Researcher: The target is a DUF4224 domain-containing protein from Burkholderiales.

Target sequence: MNDYLSMHELAELIGCKANQRALMMKWLTAHRWRYVVDAHGQPKVARAYRDKKLGIANEIENKKHDETPNLKAFAHA

Starting nanobody: QVQLVETGGGLVQAGGSLRLSCATSGFISNIIAMGWYRQAPGKERELVASIMTSGYPRYADSVKGRFTISRDNAKNTISLEMNSLKPDDTAVYYCNIIRRSYGFKSNWGQGTQVTVSS

This is the structural model for those sequences.
């Protein structure tokens, strides 16, 4: 199992097409999701993070207060 | 409106098996994940098994190898086959669906009691 969502999985999560990476990043930033951008410009969201945000992780939910640091995304603006 | 109905709960002796089913009422679009959660008295609700629309199923460590989640996409139903049941599996089991809807929306069933006697 990959540590990061595929572009198809991310598209399904967000409700867009798999080739719409700019829309994906706009959505992730607006909804304060944690992500990074790789060297090819693709947004990367950790699978474990997605599971925790959706409440399907089996660990104690410990949302680090408002810890959605999208500083990298804002730096691109 | 979406309603989820769990069936298949009951009383079983340790080592026994049960099969839970979850049926939906009405049409459901934009499903991201379906799953089973459980809550024992005095404890927090915990994930038992989950299946993403486009991914492999996932299981809590405590049930791996004993429980199997399956999904019937044509009927939008999920099942949980529970084998080698232990008293620690005693809980109310809830069906859950996560959908995309201006963010994410969860729908929960009413729950079905599973009791495993020693």
């Amino acid at each position: 199992m990959n540590d990061y969502l595929s572009m198809h999985e991310l598209a399904e999560l967000i409700g867009c097409k798999a080739n719409q990476r700019a829309l994906m990043m706009k959505w992730l930033t607006a909804h304060r999701w944690r992500y990074v951008v790789d060297a090819h410009g693709q947004p990367k969201v950790a699978r474990a993070y997605r599971d925790k945000k959706l409440g399907i992780a089996n660990e104690i939910e410990n949302k680090k207060h408002d810890e959605t640091p999208n500083l990298k995304a804002f730096a691109h603006a | 409106q979406v309603q989820l109905v769990e069936t298949g709960g009951g009383l079983v002796q340790a080592g026994g098996s049960l099969r839970l089913s979850c049926a939906t009422s009405g049409f459901i679009s934009n499903i991201i994940a379906m799953g089973w959660y459980r809550q024992a008295p005095g404890k927090e609700r915990e994930l038992v098994a989950s299946i993403m629309t486009s991914g492999y199923p996932r299981y809590a460590d405590s049930v791996k190898g004993r429980f199997t989640i399956s999904r019937d996409n044509a009927k939008n139903t999920i099942s949980l086959e529970m084998n080698s049941l232990k008293p620690d599996d005693t809980a109310v089991y809830y069906c859950n669906i996560i959908r995309r809807s201006y963010g994410f929306k969860s729908n929960w069933g009413q729950g079905t009691q599973v009791t495993v006697s020693s």

Modeller: The structures and outcomes discussed here are computed predictions, unverified by measurement.

Researcher: Numbering each chain sequentially, is Y56E+R58K in the binder's CDR2 loop a favourable change?

Modeller: No, it is predicted to be unfavourable. Binder Tyr56 originally rests against target Met1, and Arg58 forms a salt bridge with target Asp51. The variant has no reliable placement, so its contacts cannot explain the loss. The starting design remains the parent, meaning the best so far.

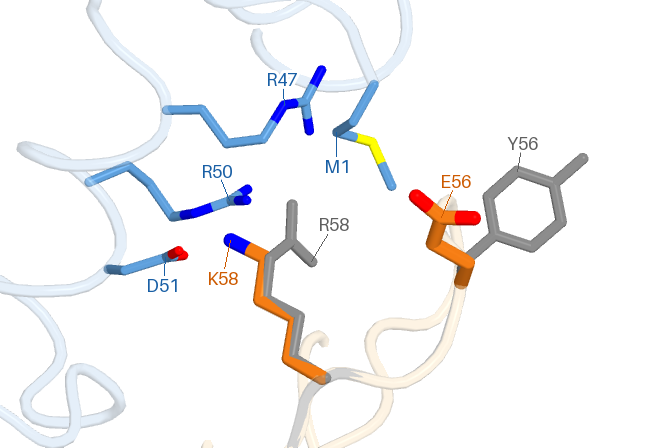
Y56E+R58K overlaid on the parent's pose near target Met1 and Asp51, with old side chains gray, new ones orange and target residues blue. The close-ups each come from a single predicted structure, whose polar contacts are dashed; the text follows the consensus of the predictions, so the two can differ.

Researcher: Does M52Y+S54R+R58K, also in CDR2, give better affinity than the parent has?

Modeller: No, predicted affinity is poorer. In the parent, Met52 lies against target Arg50, while Ser54 grazes target Glu9 and Glu12. Arginine might seem suited to those acids, but no dependable binding arrangement emerges, and no single swap can be blamed.

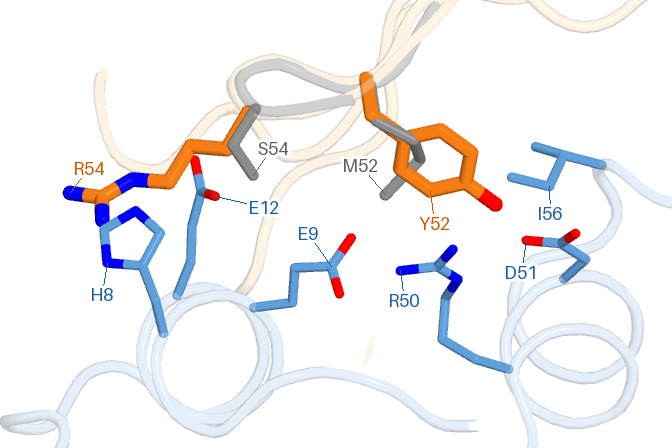
M52Y+S54R overlaid on the parent's pose near target Glu9, Glu12 and Arg50.

Researcher: Is the A33V+M52F+R58K variant a stronger or weaker binder than the parent?

Modeller: Stronger, by prediction, and it becomes the parent. Where Met52 met only target Arg50, Phe52 also reaches target Glu12, Leu54 and Ile56, so the ring plausibly fills this partly hydrophobic patch better. In CDR1, Val33 brushes target Ile56, whereas alanine had no steady contact. Lys58 keeps the bridge to target Asp51. Binder Thr53 gains a backbone hydrogen bond to target Glu12, while binder Ile32 loses its packing with target Leu13. The swaps share the credit.

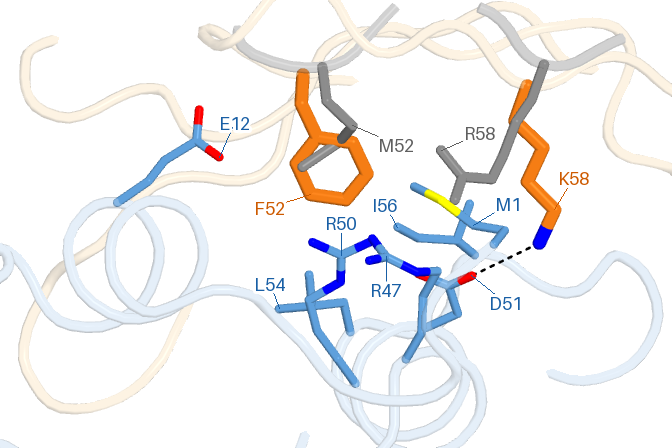
M52F+R58K with target Glu12, Arg50, Asp51, Leu54 and Ile56.

Researcher: Is it true or false that Y56E+F104Y binds more poorly than the parent?

Modeller: False, it is predicted to bind more strongly, and both swaps carry forward. Glu56 trades tyrosine's contact with target Met1 for salt bridges to target Arg47 and Arg50, despite the target's like-charged Glu9 nearby. In CDR3, Tyr104 keeps phenylalanine's packing with target Leu13, Trp27, Trp33 and Leu54, and adds a hydrogen bond to that Leu13's backbone. Either gain could matter. Since Y56E also appears in a losing variant, its value may depend on its neighbours.

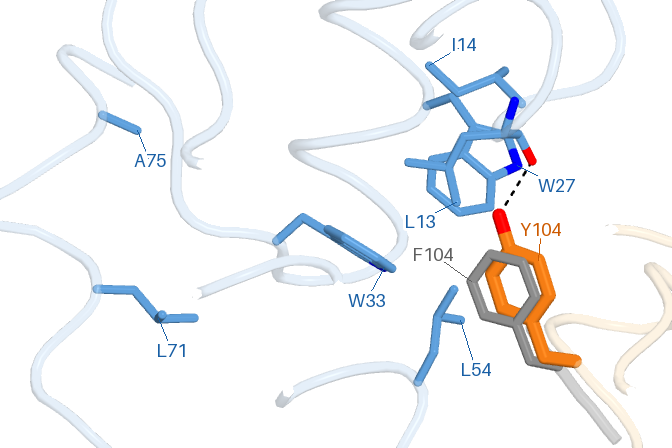
F104Y with target Leu13, Trp27, Trp33 and Leu54.

Researcher: Is T53D+S54R+R100G favourable for binding?

Modeller: No, it is predicted to be very unfavourable, with no credible placement. The parent's Thr53 and Ser54 hydrogen-bond to target Glu12, while Arg100 in CDR3 bonds to that residue's backbone and lies along target Ile14 and Gly15. Aspartate may repel the glutamate, and glycine leaves no side chain to replace arginine's contacts.

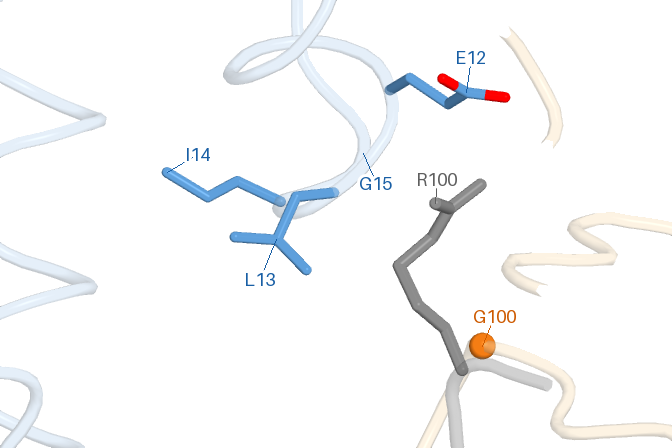
R100G overlaid on the parent's pose near target Glu12, Ile14 and Gly15.

Researcher: Does S54Y+E56K+R100S improve on the parent's affinity?

Modeller: No, computed affinity is far poorer. The binder finds no settled position, so the reasons are inferred. Lys56 would put a positive charge where glutamate paired with target Arg47 and Arg50. Ser100 is probably too short for arginine's contacts, and Tyr54 adds bulk where serine bonded to target Glu12.

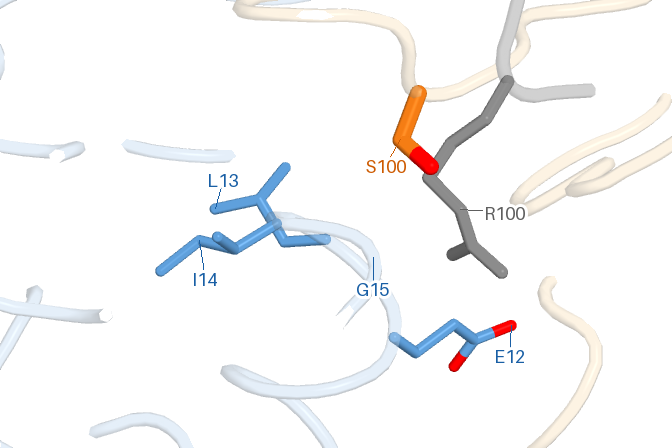
R100S with target Glu12, Leu13, Ile14 and Gly15.

Researcher: Is F52L+S54N+E56D stronger or weaker than the parent?

Modeller: Far weaker in the prediction, with no trustworthy pose. Leucine removes the ring lying against target Arg50 and Ile56, and asparagine replaces the serine bonded to target Glu12. Aspartate keeps the negative charge but may be too short to reach both target arginines.

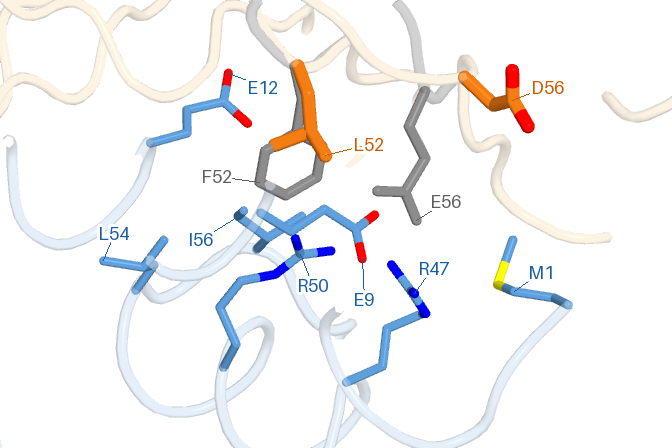
F52L+E56D overlaid on the parent's pose near target Arg47, Arg50 and Ile56.

Researcher: True or false: I32V alone binds more poorly than the parent?

Modeller: True, and the predicted loss is large. Binder Ile32 only skims target Glu12, Leu13 and Leu54, yet removing one methyl group leaves no reliable pose. Those light contacts do not explain so large an effect.

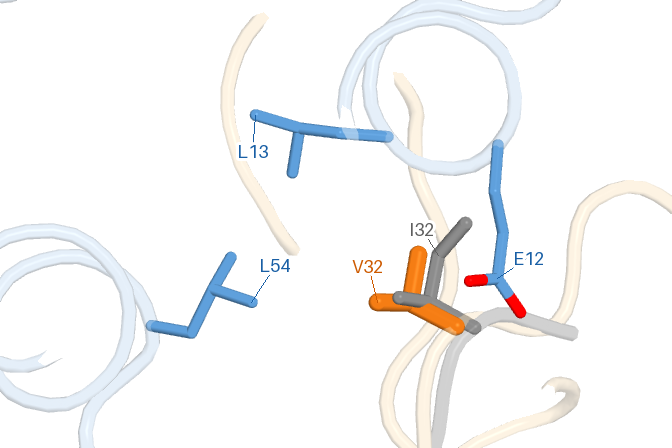
I32V overlaid on the parent's pose near target Glu12, Leu13 and Leu54.

Researcher: Would you call T53Y+E56Y+I98W a favourable change?

Modeller: No, it is modelled as unfavourable. Tyr53 loses threonine's hydrogen bond to target Glu12, and Tyr56 gives up both salt bridges. In CDR3, Trp98 keeps isoleucine's contact with target Leu54 and bonds to the backbone of target Lys53. The binder shifts, gaining packing along target Leu54 to Ile56, but its Tyr104 leaves target Leu13 and Trp27. The gains apparently fail to cover the losses.

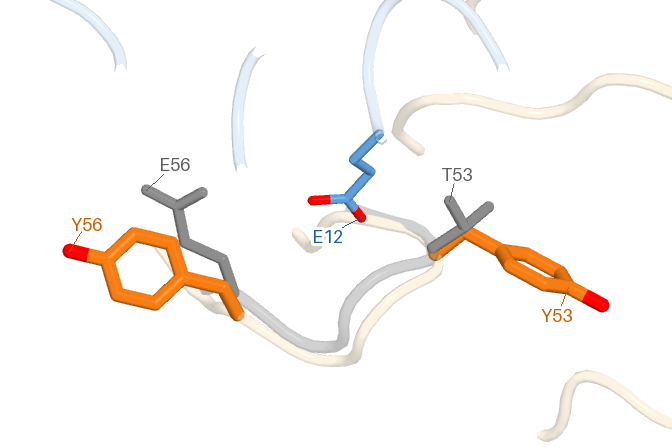
T53Y+E56Y near target Glu12, with the parent overlaid on the new pose.

Researcher: Does S54H+R100N+Y104L give better affinity than the parent?

Modeller: No, expected affinity is poorer. His54 loses serine's bond to target Glu12, and Asn100 exchanges arginine's contacts for bonds to the backbone of target Leu13 and Ile14. Leu104 retains only target Trp33, suggesting that it cannot span the hydrophobic patch as a ring does. Binder Glu56 also loses its salt bridges, although Lys58 gains a bond to the backbone of target Ile56.

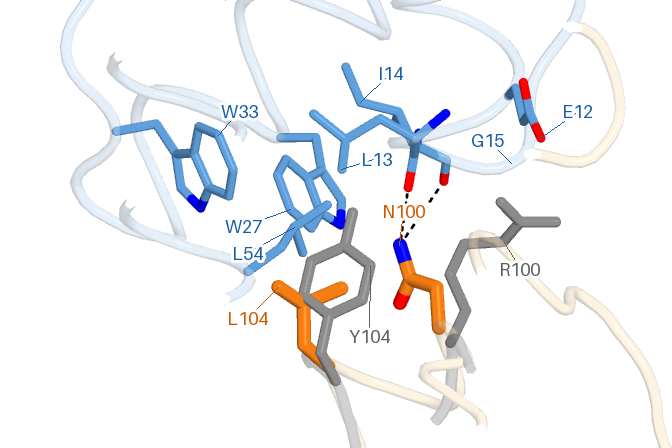
R100N+Y104L with target Leu13, Ile14, Trp27 and Trp33.

Researcher: Is F52L by itself stronger or weaker than the parent?

Modeller: It is predicted to be far weaker. The parent's Phe52 sits against target Arg50 and Ile56, and with leucine no convincing complex forms. This isolated swap suggests that hydrophobicity alone is insufficient, and that reach or a flat face matters.

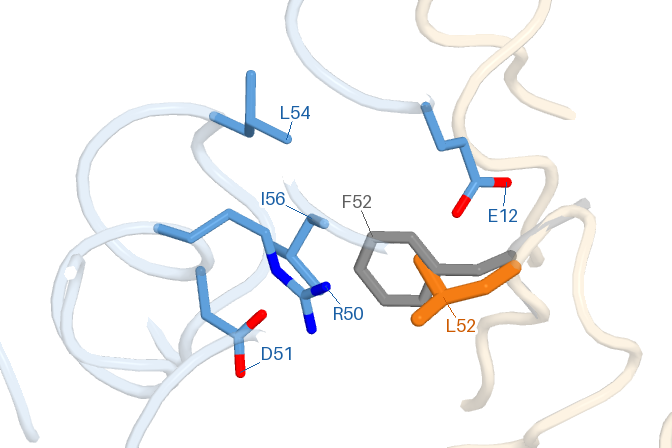
F52L overlaid on the parent's pose near target Arg50 and Ile56.

Researcher: Is it true or false that S54K+I98V+Y104I binds more poorly than the parent?

Modeller: True, according to the prediction. Lys54 merely grazes target Glu12, the shorter Val98 nearly loses target Leu54, and Ile104 keeps only target Trp27 among tyrosine's partners. The binder moves, breaking the links from its Thr53 to target Glu12 and its Glu56 to target Arg47. The smaller CDR3 side chains probably cover the hydrophobic surface less well.

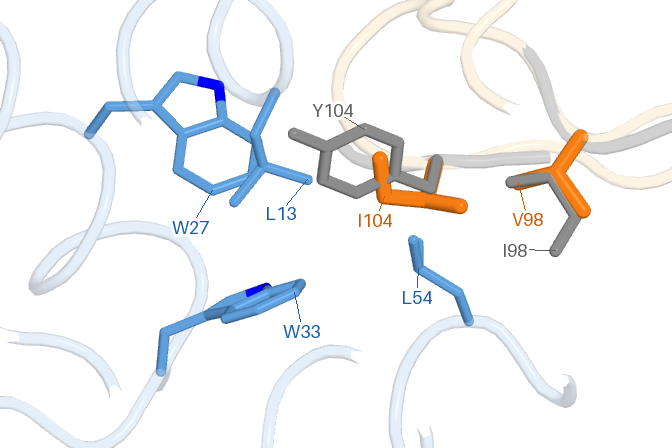
I98V+Y104I near target Trp27, Trp33 and Leu54, with the parent overlaid on the new pose.

Researcher: Is S50V, in CDR2, favourable for binding?

Modeller: Yes, it is predicted to be favourable, and this variant becomes the parent. Serine and valine both just brush target Ile56, so the contacts do not explain the gain. A nonpolar side chain may simply suit that neighbour better.

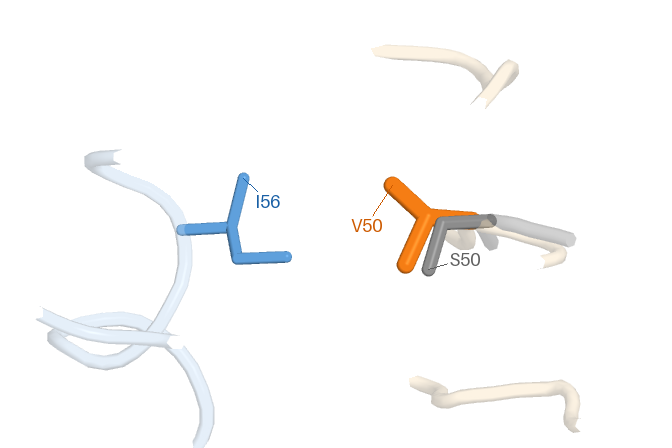
S50V with target Ile56.

Researcher: Does S54I+I98L+Y104K have better affinity than this parent?

Modeller: No, modelled affinity is far poorer. Ile54 meets target His8, Glu9 and Glu12, where serine made only slight contact, and Leu98 retains target Leu54. However, Lys104 holds none of tyrosine's contacts, plausibly because a charge suits that hydrophobic patch badly. The pose shifts, and binder Glu56 loses both salt bridges.

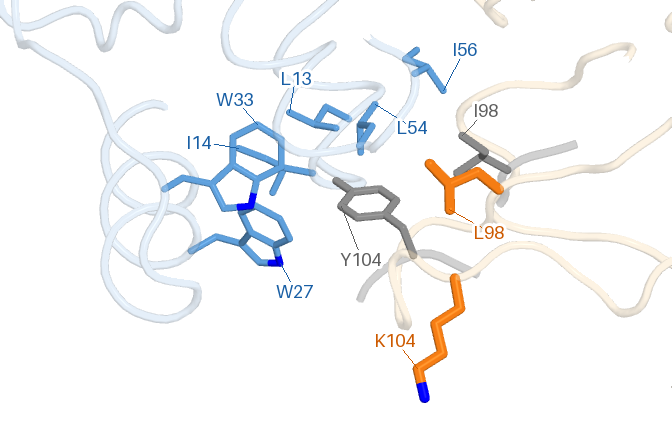
I98L+Y104K with target Leu13, Trp27, Trp33 and Leu54.

Researcher: Is I32V+P57I+Y104F a stronger or weaker binder than the parent?

Modeller: Stronger, as computed, and all three swaps carry forward. Binder residue 32 moves its packing from target Leu54 to Leu13, while residue 57 in CDR2 has no steady target contact before or after. Phe104 keeps the ring's packing without the hydrogen bond, so the hydroxyl looks dispensable. No swap earns individual credit, and I32V, harmful alone in an earlier parent, may depend on context.

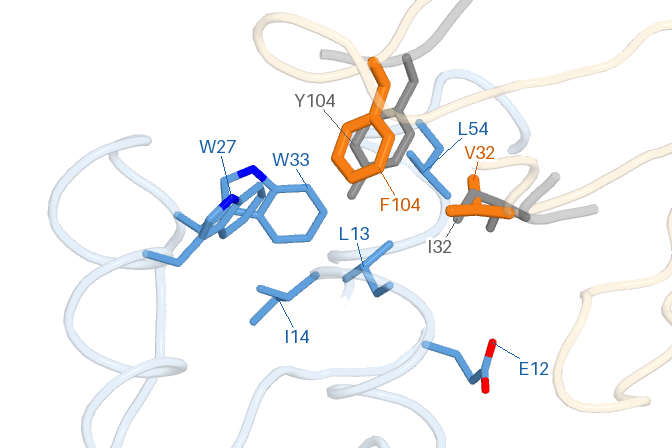
I32V+Y104F with target Leu13, Trp27, Trp33 and Leu54.

Researcher: True or false: R100Y binds more poorly than the parent?

Modeller: True, predicted binding is far poorer. Tyr100 packs against target Trp27 and His31 and hydrogen-bonds to the latter, but abandons arginine's hold on target Glu12, Ile14 and Gly15. The binder shifts, and its Thr53 loses the bond to target Glu12, suggesting that arginine helps position the interface.

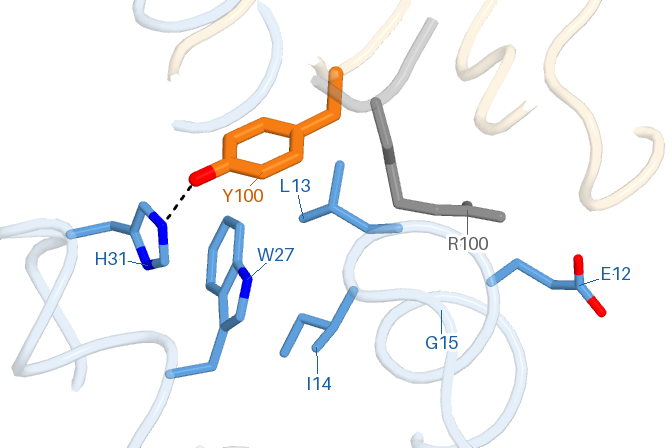
R100Y with target Glu12, Ile14, Gly15, Trp27 and His31.

Researcher: Which design is best overall?

Modeller: The one carrying I32V+A33V+S50V+M52F+Y56E+P57I+R58K. It is predicted to bind far better than the start, with moderate confidence in its interface.

Final sequence: QVQLVETGGGLVQAGGSLRLSCATSGFISNIVVMGWYRQAPGKERELVAVIFTSGEIKYADSVKGRFTISRDNAKNTISLEMNSLKPDDTAVYYCNIIRRSYGFKSNWGQGTQVTVSS

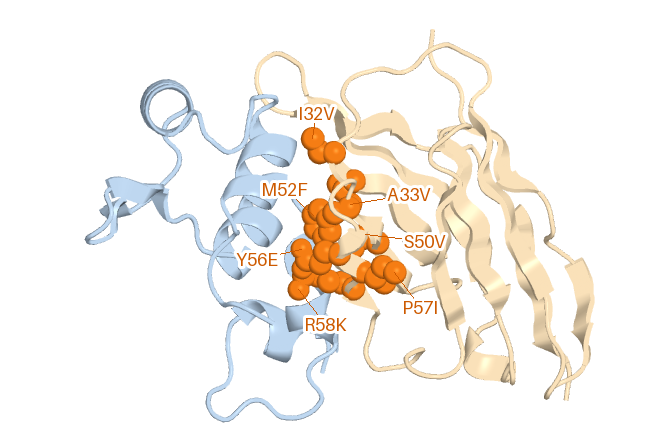
The final complex, with the target pale blue, the binder pale orange and side chains that differ from the start as orange spheres.

Researcher: What does this target want from a binder?

Modeller: The predictions favour two aromatic anchors: phenylalanine at binder position 52 against target Arg50 and Ile56, and phenylalanine or tyrosine at 104 against target Leu13, Trp27, Trp33 and Leu54. Nonpolar Val32 and Ile98 on the binder add packing, and Val50 is preferred to serine.

Among polar contacts, they favour binder Arg100 along target Glu12 to Gly15, Thr53 bonded to target Glu12, Glu56 facing target Arg47 and Arg50, and a positive residue at 58 facing target Asp51. Of these, only Arg100 is supported by an isolated swap.

They disfavour leucine at binder position 52 and replacing Arg100. Variants with a nonaromatic residue at 104 or a larger one at 54 also fare worse, though always alongside other swaps. Even trimming a lightly touching side chain can be costly, so each swap needs judging in its own parent.